# Designing a minibinder for a cyanobacterial AIG2-like protein

The target is a gamma-glutamylcyclotransferase AIG2-like domain-containing protein from Cyanophyceae.

Target sequence: MLEKLRVFVYGTLKPGEANYQGYCAAQIINTERAFTFGTLYALPAGYPAMTWGETPVHGYIYEFADPTILIHLDELEDYYPSAPPENNLYNRHQIEVFRYPTSPKRPKDLQSLGYAWAYIMDDHKIQQLGGQLLPDGWWSGCNLTLEINESKLQ

Starting binder: QVFKGFNIEKLFELRARALPRLEAYVKEKGIKLSEAKIIKGLQKIQAKAILEPDLSDEEYYKPFVGIFRRLDNLSEDIGQEMVDIVFEEARKL

Predicted complex (target, then binder):
């Protein structure tokens, strides 16, 4: 029996971002807005990095029926499972992910969705790559989104 | 050393120079590799140059070939030719 693969995405794999269509869209069986705790940075080269921390980082949890998708995600992130972790730009970790509350009456009750894979970059690499803190925990590619034509506003 | 002192400004200049050449190369070879994947490969190469600035050109070469090959399970010689293009453009910076 194949176990479902769960991945938390916060960057270029999010719906509307550069790598969503090429790596995720055709194979996703479930998508939910979700968040985790960490620290999110924008890198000048045009992609984000999350490291460990205690602030909300917002994104999505994806489920995939076929666990071999992880091979393609590892290729995207240039992650080698057999390499020393210091040799990888990102390393994969199982991280706890949380659902947004559906009711304002219980905003303090965290509802865990359990664990999902996420790609984490060490703080020292983020610093060397010129990372800029994103205090609201949300990254956008801006020019890579599927935003509507602004002609509707006229 | 081709990538000595590589910074954000050189990163964008290298991408601007190398991307059209890499796109022309993959088209000429009949390789179906999207612009987004080529850019991702360039981003990874550039990250390694910034993170490990003291490597020799030979020490960069093999990992860079690996990065391009992983974009679409490319052959060794295709990966090498793509990296050669990147080195040629980087030398002009």
């Amino acid at each position: 029996m194949l176990e479902k693969l769960r991945v938390f995405v916060y960057g270029t794999l999010k719906p509307g971002e550069a790598n969503y269509q090429g790596y995720c869209a055709a194979q996703i069986i479930n998508t939910e807005r979700a968040f985790t705790f960490g620290t999110l940075y924008a890198l000048p080269a045009g992609y984000p990095a999350m490291t460990w921390g205690e602030t909300p980082v917002h994104g999505y949890i994806y489920e995939f029926a076929d666990p071999t998708i992880l091979i393609h995600l590892d290729e995207l992130e240039d992650y080698y499972p057999s390499a020393p972790p210091e040799n990888n730009l990102y390393n994969r970790h199982q991280i706890e992910v949380f659902r947004y509350p559906t009711s304002p009456k219980r905003p303090k009750d965290l509802q865990s969705l359990g664990y999902a894979w996420a790609y984490i970059m060490d703080d020292h690499k983020i610093q060397q790559l010129g990372g800029q803190l994103l205090p609201d925990g949300w990254w956008s590619g801006c020019n890579l989104t599927l935003e509507i034509n602004e002609s509707k506003l006229q | 050393q081709v990538f000595k002192g590589f910074n954000i400004e050189k990163l964008f200049e290298l991408r601007a120079r190398a991307l059209p050449r890499l796109e022309a190369y993959v088209k000429e070879k009949g390789i179906k590799l999207s612009e987004a994947k080529i850019i991702k490969g360039l981003q990874k190469i550039q990250a390694k140059a910034i993170l490990e600035p003291d490597l020799s050109d030979e020490e960069y070469y093999k990992p860079f070939v690996g990065i391009f090959r992983r974009l679409d399970n490319l052959s060794e010689d295709i990966g090498q030719e793509m990296v050669d293009i990147v080195f040629e453009e980087a030398r002009k910076l």

All structures and binding effects here are computed, and none has been measured experimentally.

## Round 1: position 40

Q: What affinity change is expected with leucine in place of the binder's Lys40?

A: A large decrease. Lys40, in helix 2, lies against the target's Leu76. Leucine might seem a natural hydrophobic partner, yet the variant cannot be placed reliably on the target, leaving the cause unclear. Lysine stays.

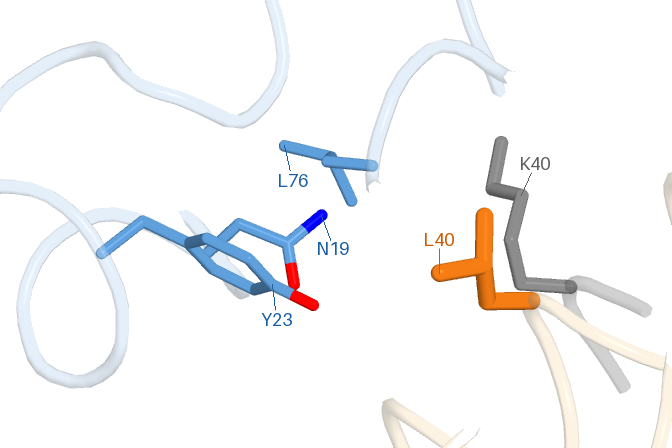
Leucine (orange) in place of Lys40 (gray), with target residues Asn19, Tyr23 and Leu76 (blue). Dashes in these pictures mark polar contacts in a single prediction; some don't hold up in repeat predictions, and the text doesn't count them.

## Round 2: position 44

Q: Does arginine in place of the binder's Lys44 give better predicted affinity than the running best?

A: Yes, better affinity. In helix 2, lysine rests against the target's Asp78. Arginine keeps that contact, reaches Leu89 and forms a salt bridge with Glu77. Its broad, charged tip probably suits this acidic stretch. The variant becomes the running best.

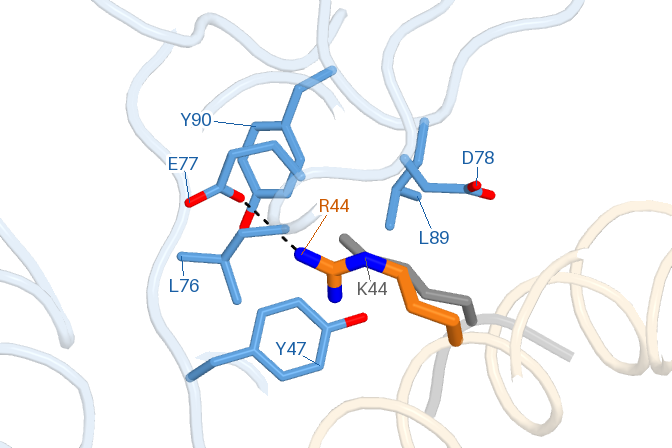
Arginine in place of Lys44, with target residues including Glu77, Asp78 and Leu89.

## Round 3: position 47

Q: Is valine in place of the binder's Ala47 predicted to be enhancing, neutral or detrimental?

A: Strongly detrimental. The alanine, in helix 2, nestles against the target's Leu89. With valine, no trustworthy binding arrangement emerges, perhaps because there is little room for a larger side chain. Alanine stays.

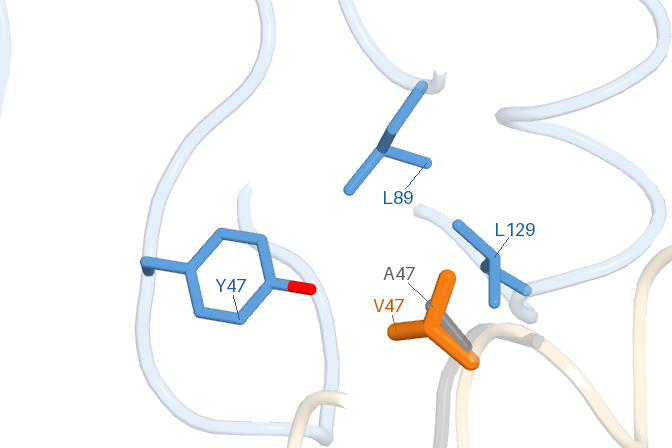
Valine in place of Ala47, with the target's Tyr47, Leu89 and Leu129.

## Round 4: position 15

Q: How does tyrosine in place of the binder's Arg15 rate for predicted binding?

A: Neutral, most likely. Arginine, in helix 1, hydrogen-bonds to the backbone of the target's Ala45, whereas tyrosine leans on Ile148. The lost polar contact and the new hydrophobic one may cancel. Arginine stays.

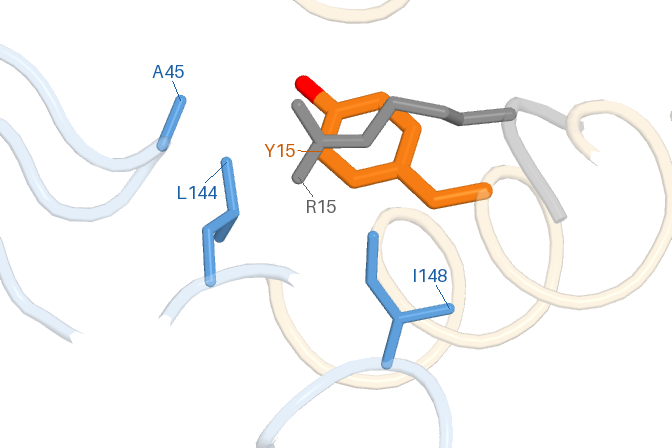
Tyrosine in place of Arg15, with the target's Ala45, Leu144 and Ile148.

## Round 5: position 50

Q: Does valine in place of the binder's Ile50 make the modelled association less stable?

A: No, it becomes more stable. Both side chains touch the target's Leu129 from helix 2, so the contacts do not explain the gain. Valine, one carbon smaller, may fit more comfortably. It joins Arg44 in the running best.

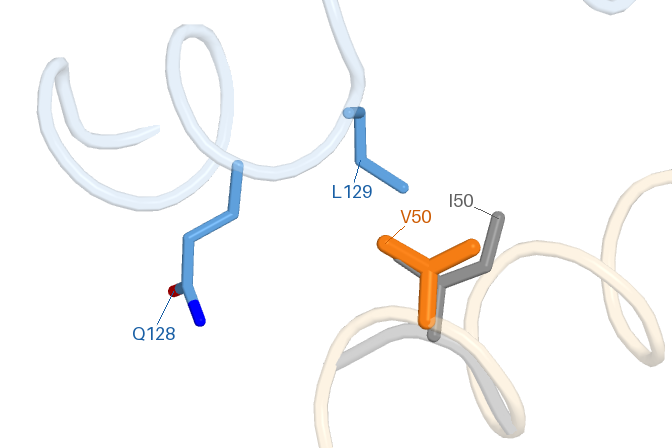
Valine in place of Ile50, with the target's Gln128 and Leu129.

## Round 6: position 12

Q: What affinity change is expected with arginine in place of the binder's Phe12?

A: A decrease. The phenylalanine, in helix 1, covers the target's Pro44. Arginine gives this up for a salt bridge with Glu150, which apparently does not repay the loss of a snug ring-to-ring contact. Phenylalanine stays.

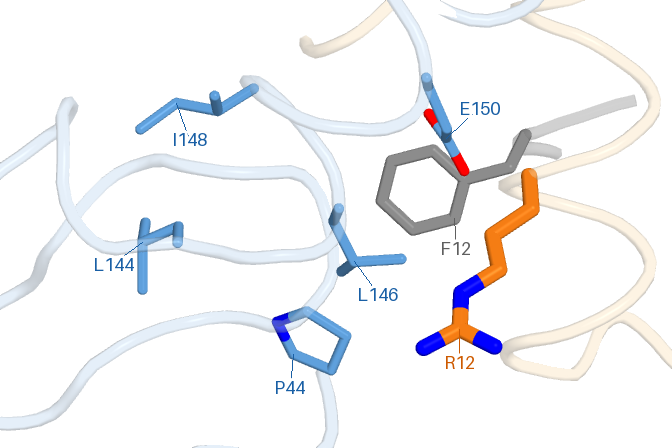
Arginine in place of Phe12, with target residues including Pro44 and Glu150.

## Round 7: position 70

Q: Does alanine in place of the binder's Arg70 give better predicted affinity than the running best?

A: No, poorer affinity. From helix 3, arginine forms a salt bridge with the target's Asp78 and both hydrogen-bonds to and lies against Tyr80. Alanine, short and uncharged, makes no lasting contact, which probably contributes to the decline. Arginine stays.

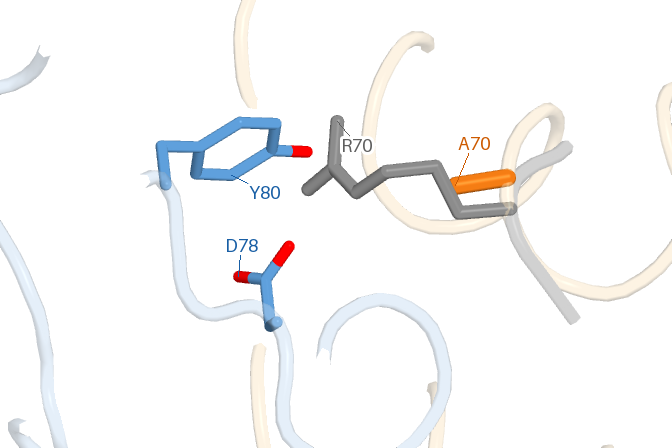
Alanine in place of Arg70, with the target's Asp78 and Tyr80.

## Round 8: position 47

Q: Is isoleucine in place of the binder's Ala47 predicted to be enhancing, neutral or detrimental?

A: Strongly detrimental. As with valine, the complex can no longer be modelled with confidence. This supports the inference that the space beside the target's Leu89 is tight. Alanine stays.

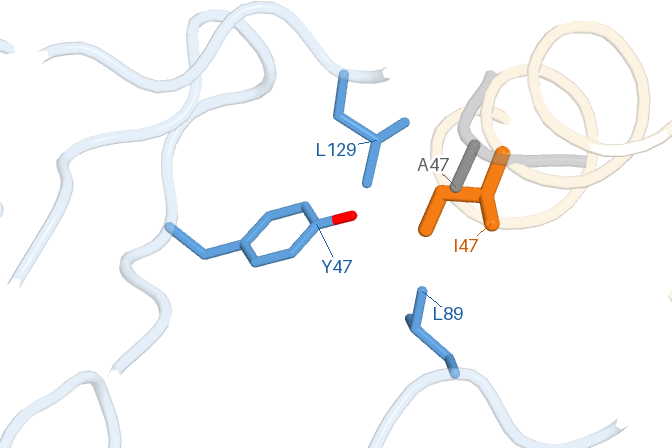
Isoleucine in place of Ala47, with the target's Tyr47, Leu89 and Leu129.

## Round 9: position 70

Q: How does lysine in place of the binder's Arg70 rate for predicted binding?

A: Harmful, most likely. Lysine preserves the salt bridge with the target's Asp78 and both interactions with Tyr80, and the binder's Ile8 even gains a contact with the target's Leu129. The contacts therefore leave the loss unexplained. Arginine's flat guanidinium group may fit this loop better than a compact amine, and arginine stays.

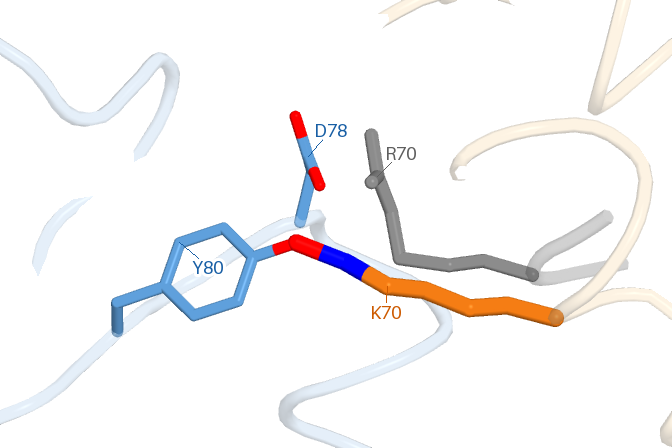
Lysine in place of Arg70, with the target's Asp78 and Tyr80.

## Round 10: position 11

Q: Does tyrosine in place of the binder's Leu11 make the modelled association less stable?

A: No, it becomes much more stable. Both residues meet the target's Ala45 from helix 1, so no new partner accounts for the gain. The aromatic ring may cover that loop more fully. Tyr11 joins Arg44 and Val50 in the running best.

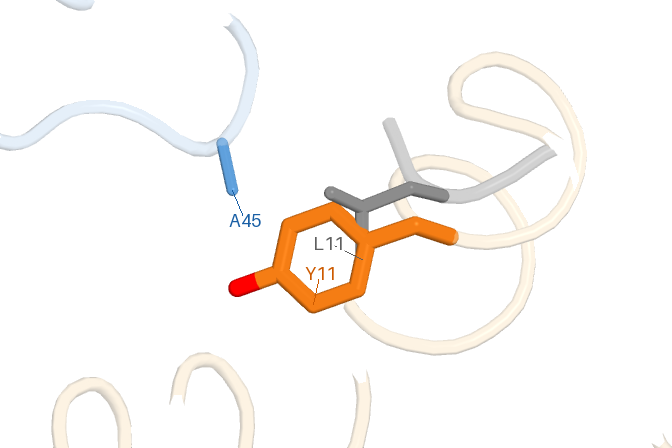
Tyrosine in place of Leu11, with the target's Ala45.

## Round 11: position 51

Q: What affinity change is expected with tryptophan in place of the binder's Leu51?

A: A large decrease. Leucine, in helix 2, sits against Lys125, Gln128 and Leu129 of a target helix. Tryptophan keeps only Lys125 and otherwise meets the polar Glu86, Asn87 and Asn88, suggesting that it is too bulky for leucine's niche. Leucine stays.

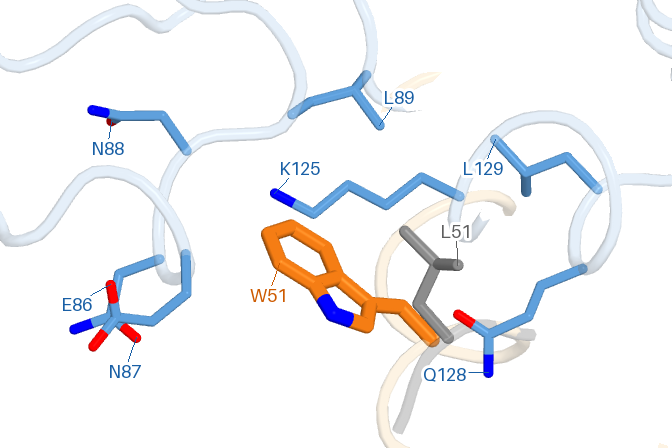
Tryptophan in place of Leu51, with target residues including Glu86, Asn87, Asn88, Lys125, Gln128 and Leu129.

## Round 12: position 13

Q: Does arginine in place of the binder's Glu13 give better predicted affinity than the running best?

A: No, about equal affinity. Neither residue at this helix 1 position holds a contact with the target, which is probably why reversing the charge matters little. Elsewhere, the binder's Arg44 picks up a contact with the target's Asp78, without evident benefit. Glutamate stays.

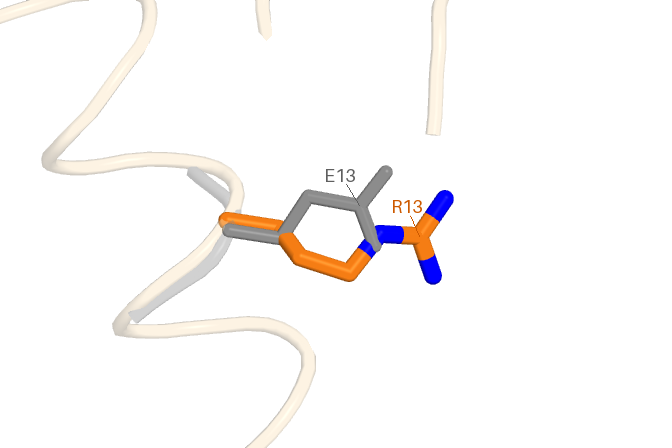
Arginine in place of Glu13, with no target residue near enough to draw.

## Round 13: position 73

Q: Is aspartate in place of the binder's Asn73 predicted to be enhancing, neutral or detrimental?

A: Neutral. This loop position has no persistent target contact before or after, so the added charge likely goes unnoticed. The binder's Arg44 loses a hydrogen bond to the backbone of the target's Leu76, at no clear cost. Asparagine stays.

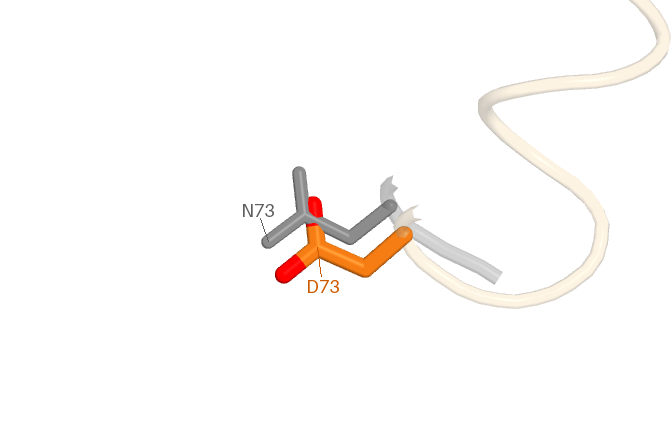
Aspartate in place of Asn73, with no target residue near enough to draw.

## Round 14: position 47

Q: How does arginine in place of the binder's Ala47 rate for predicted binding?

A: Very harmful, most likely. Alanine now touches the target's Leu89 and Leu129, and arginine keeps both while adding Tyr47. However, the binder's Arg44 trades its Glu77 salt bridge and Leu89 contact for the target's Asp78 and Glu75 backbone, and the binder's Arg70 loses touch with Glu75. Crowding again seems likely, here with a charge pushed between two leucines. Alanine stays.

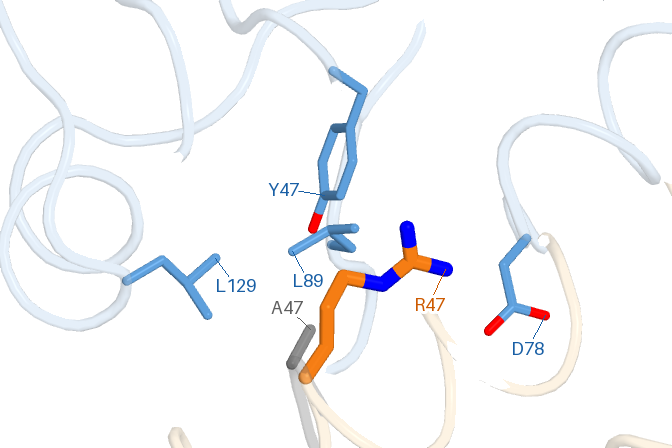
Arginine in place of Ala47, with the target's Tyr47, Asp78, Leu89 and Leu129.

## Round 15: position 70

Q: Does proline in place of the binder's Arg70 make the modelled association less stable?

A: Yes, less stable. Arginine by now engages the target's Glu75, Asp78, Tyr80 and the Tyr79 backbone, whereas proline only grazes Glu75 and may also strain helix 3. The binder's Lys40 and Arg44 gain contacts with the target's Glu77, a salt bridge in the case of Lys40, while the binder's Lys37 leaves the target's Tyr23. These shifts apparently cannot compensate, and arginine stays.

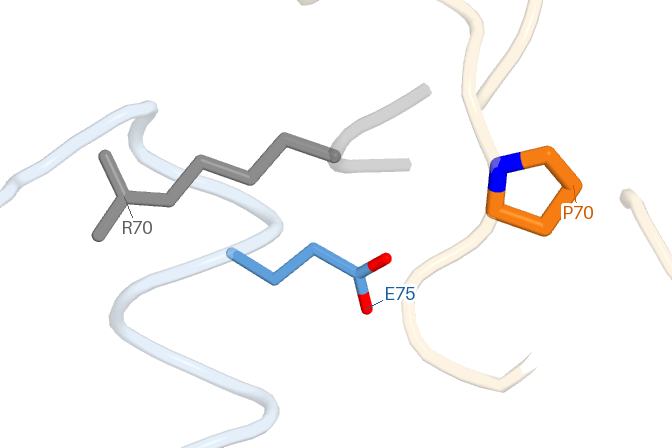
Proline in place of Arg70, with the target's Glu75 and the old binder laid onto the new pose.

## What this target wants

The best design has tyrosine in place of Leu11, arginine in place of Lys44 and valine in place of Ile50. It is predicted to bind far better than the start, with a confidently modelled interface.

Final binder: QVFKGFNIEKYFELRARALPRLEAYVKEKGIKLSEAKIIKGLQRIQAKAVLEPDLSDEEYYKPFVGIFRRLDNLSEDIGQEMVDIVFEEARKL

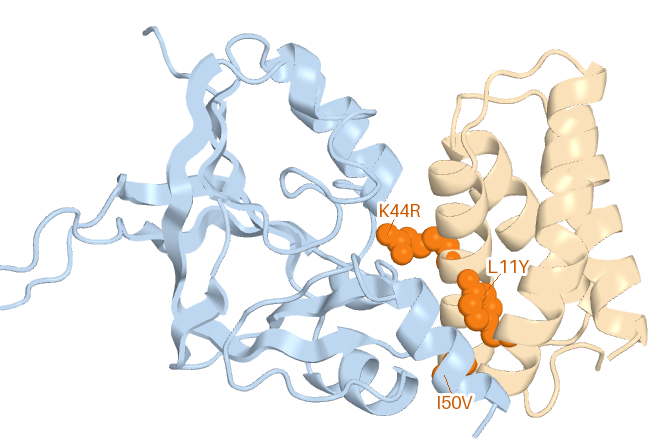
The final complex, with the target pale blue, the binder pale orange and the changed side chains as orange spheres.

The predictions favor aromatic residues at binder positions 11 and 12, tyrosine and phenylalanine, over the target's Pro44–Ala45 loop. They favor arginine at 44 and 70, facing the acidic stretch from Glu75 to Asp78, where lysine does less well at either position. Along the target's Leu89 and Leu129, they favor modest hydrophobic side chains: alanine at 47, valine at 50 and leucine at 51. Lysine is worth keeping at 40, beside the target's Leu76, while binder positions 13, 15 and 73 tolerate the replacements tried.

The predictions argue against added bulk at binder positions 47 and 51, leucine at 40, trading the ring of Phe12 for a salt bridge, and giving up Arg70.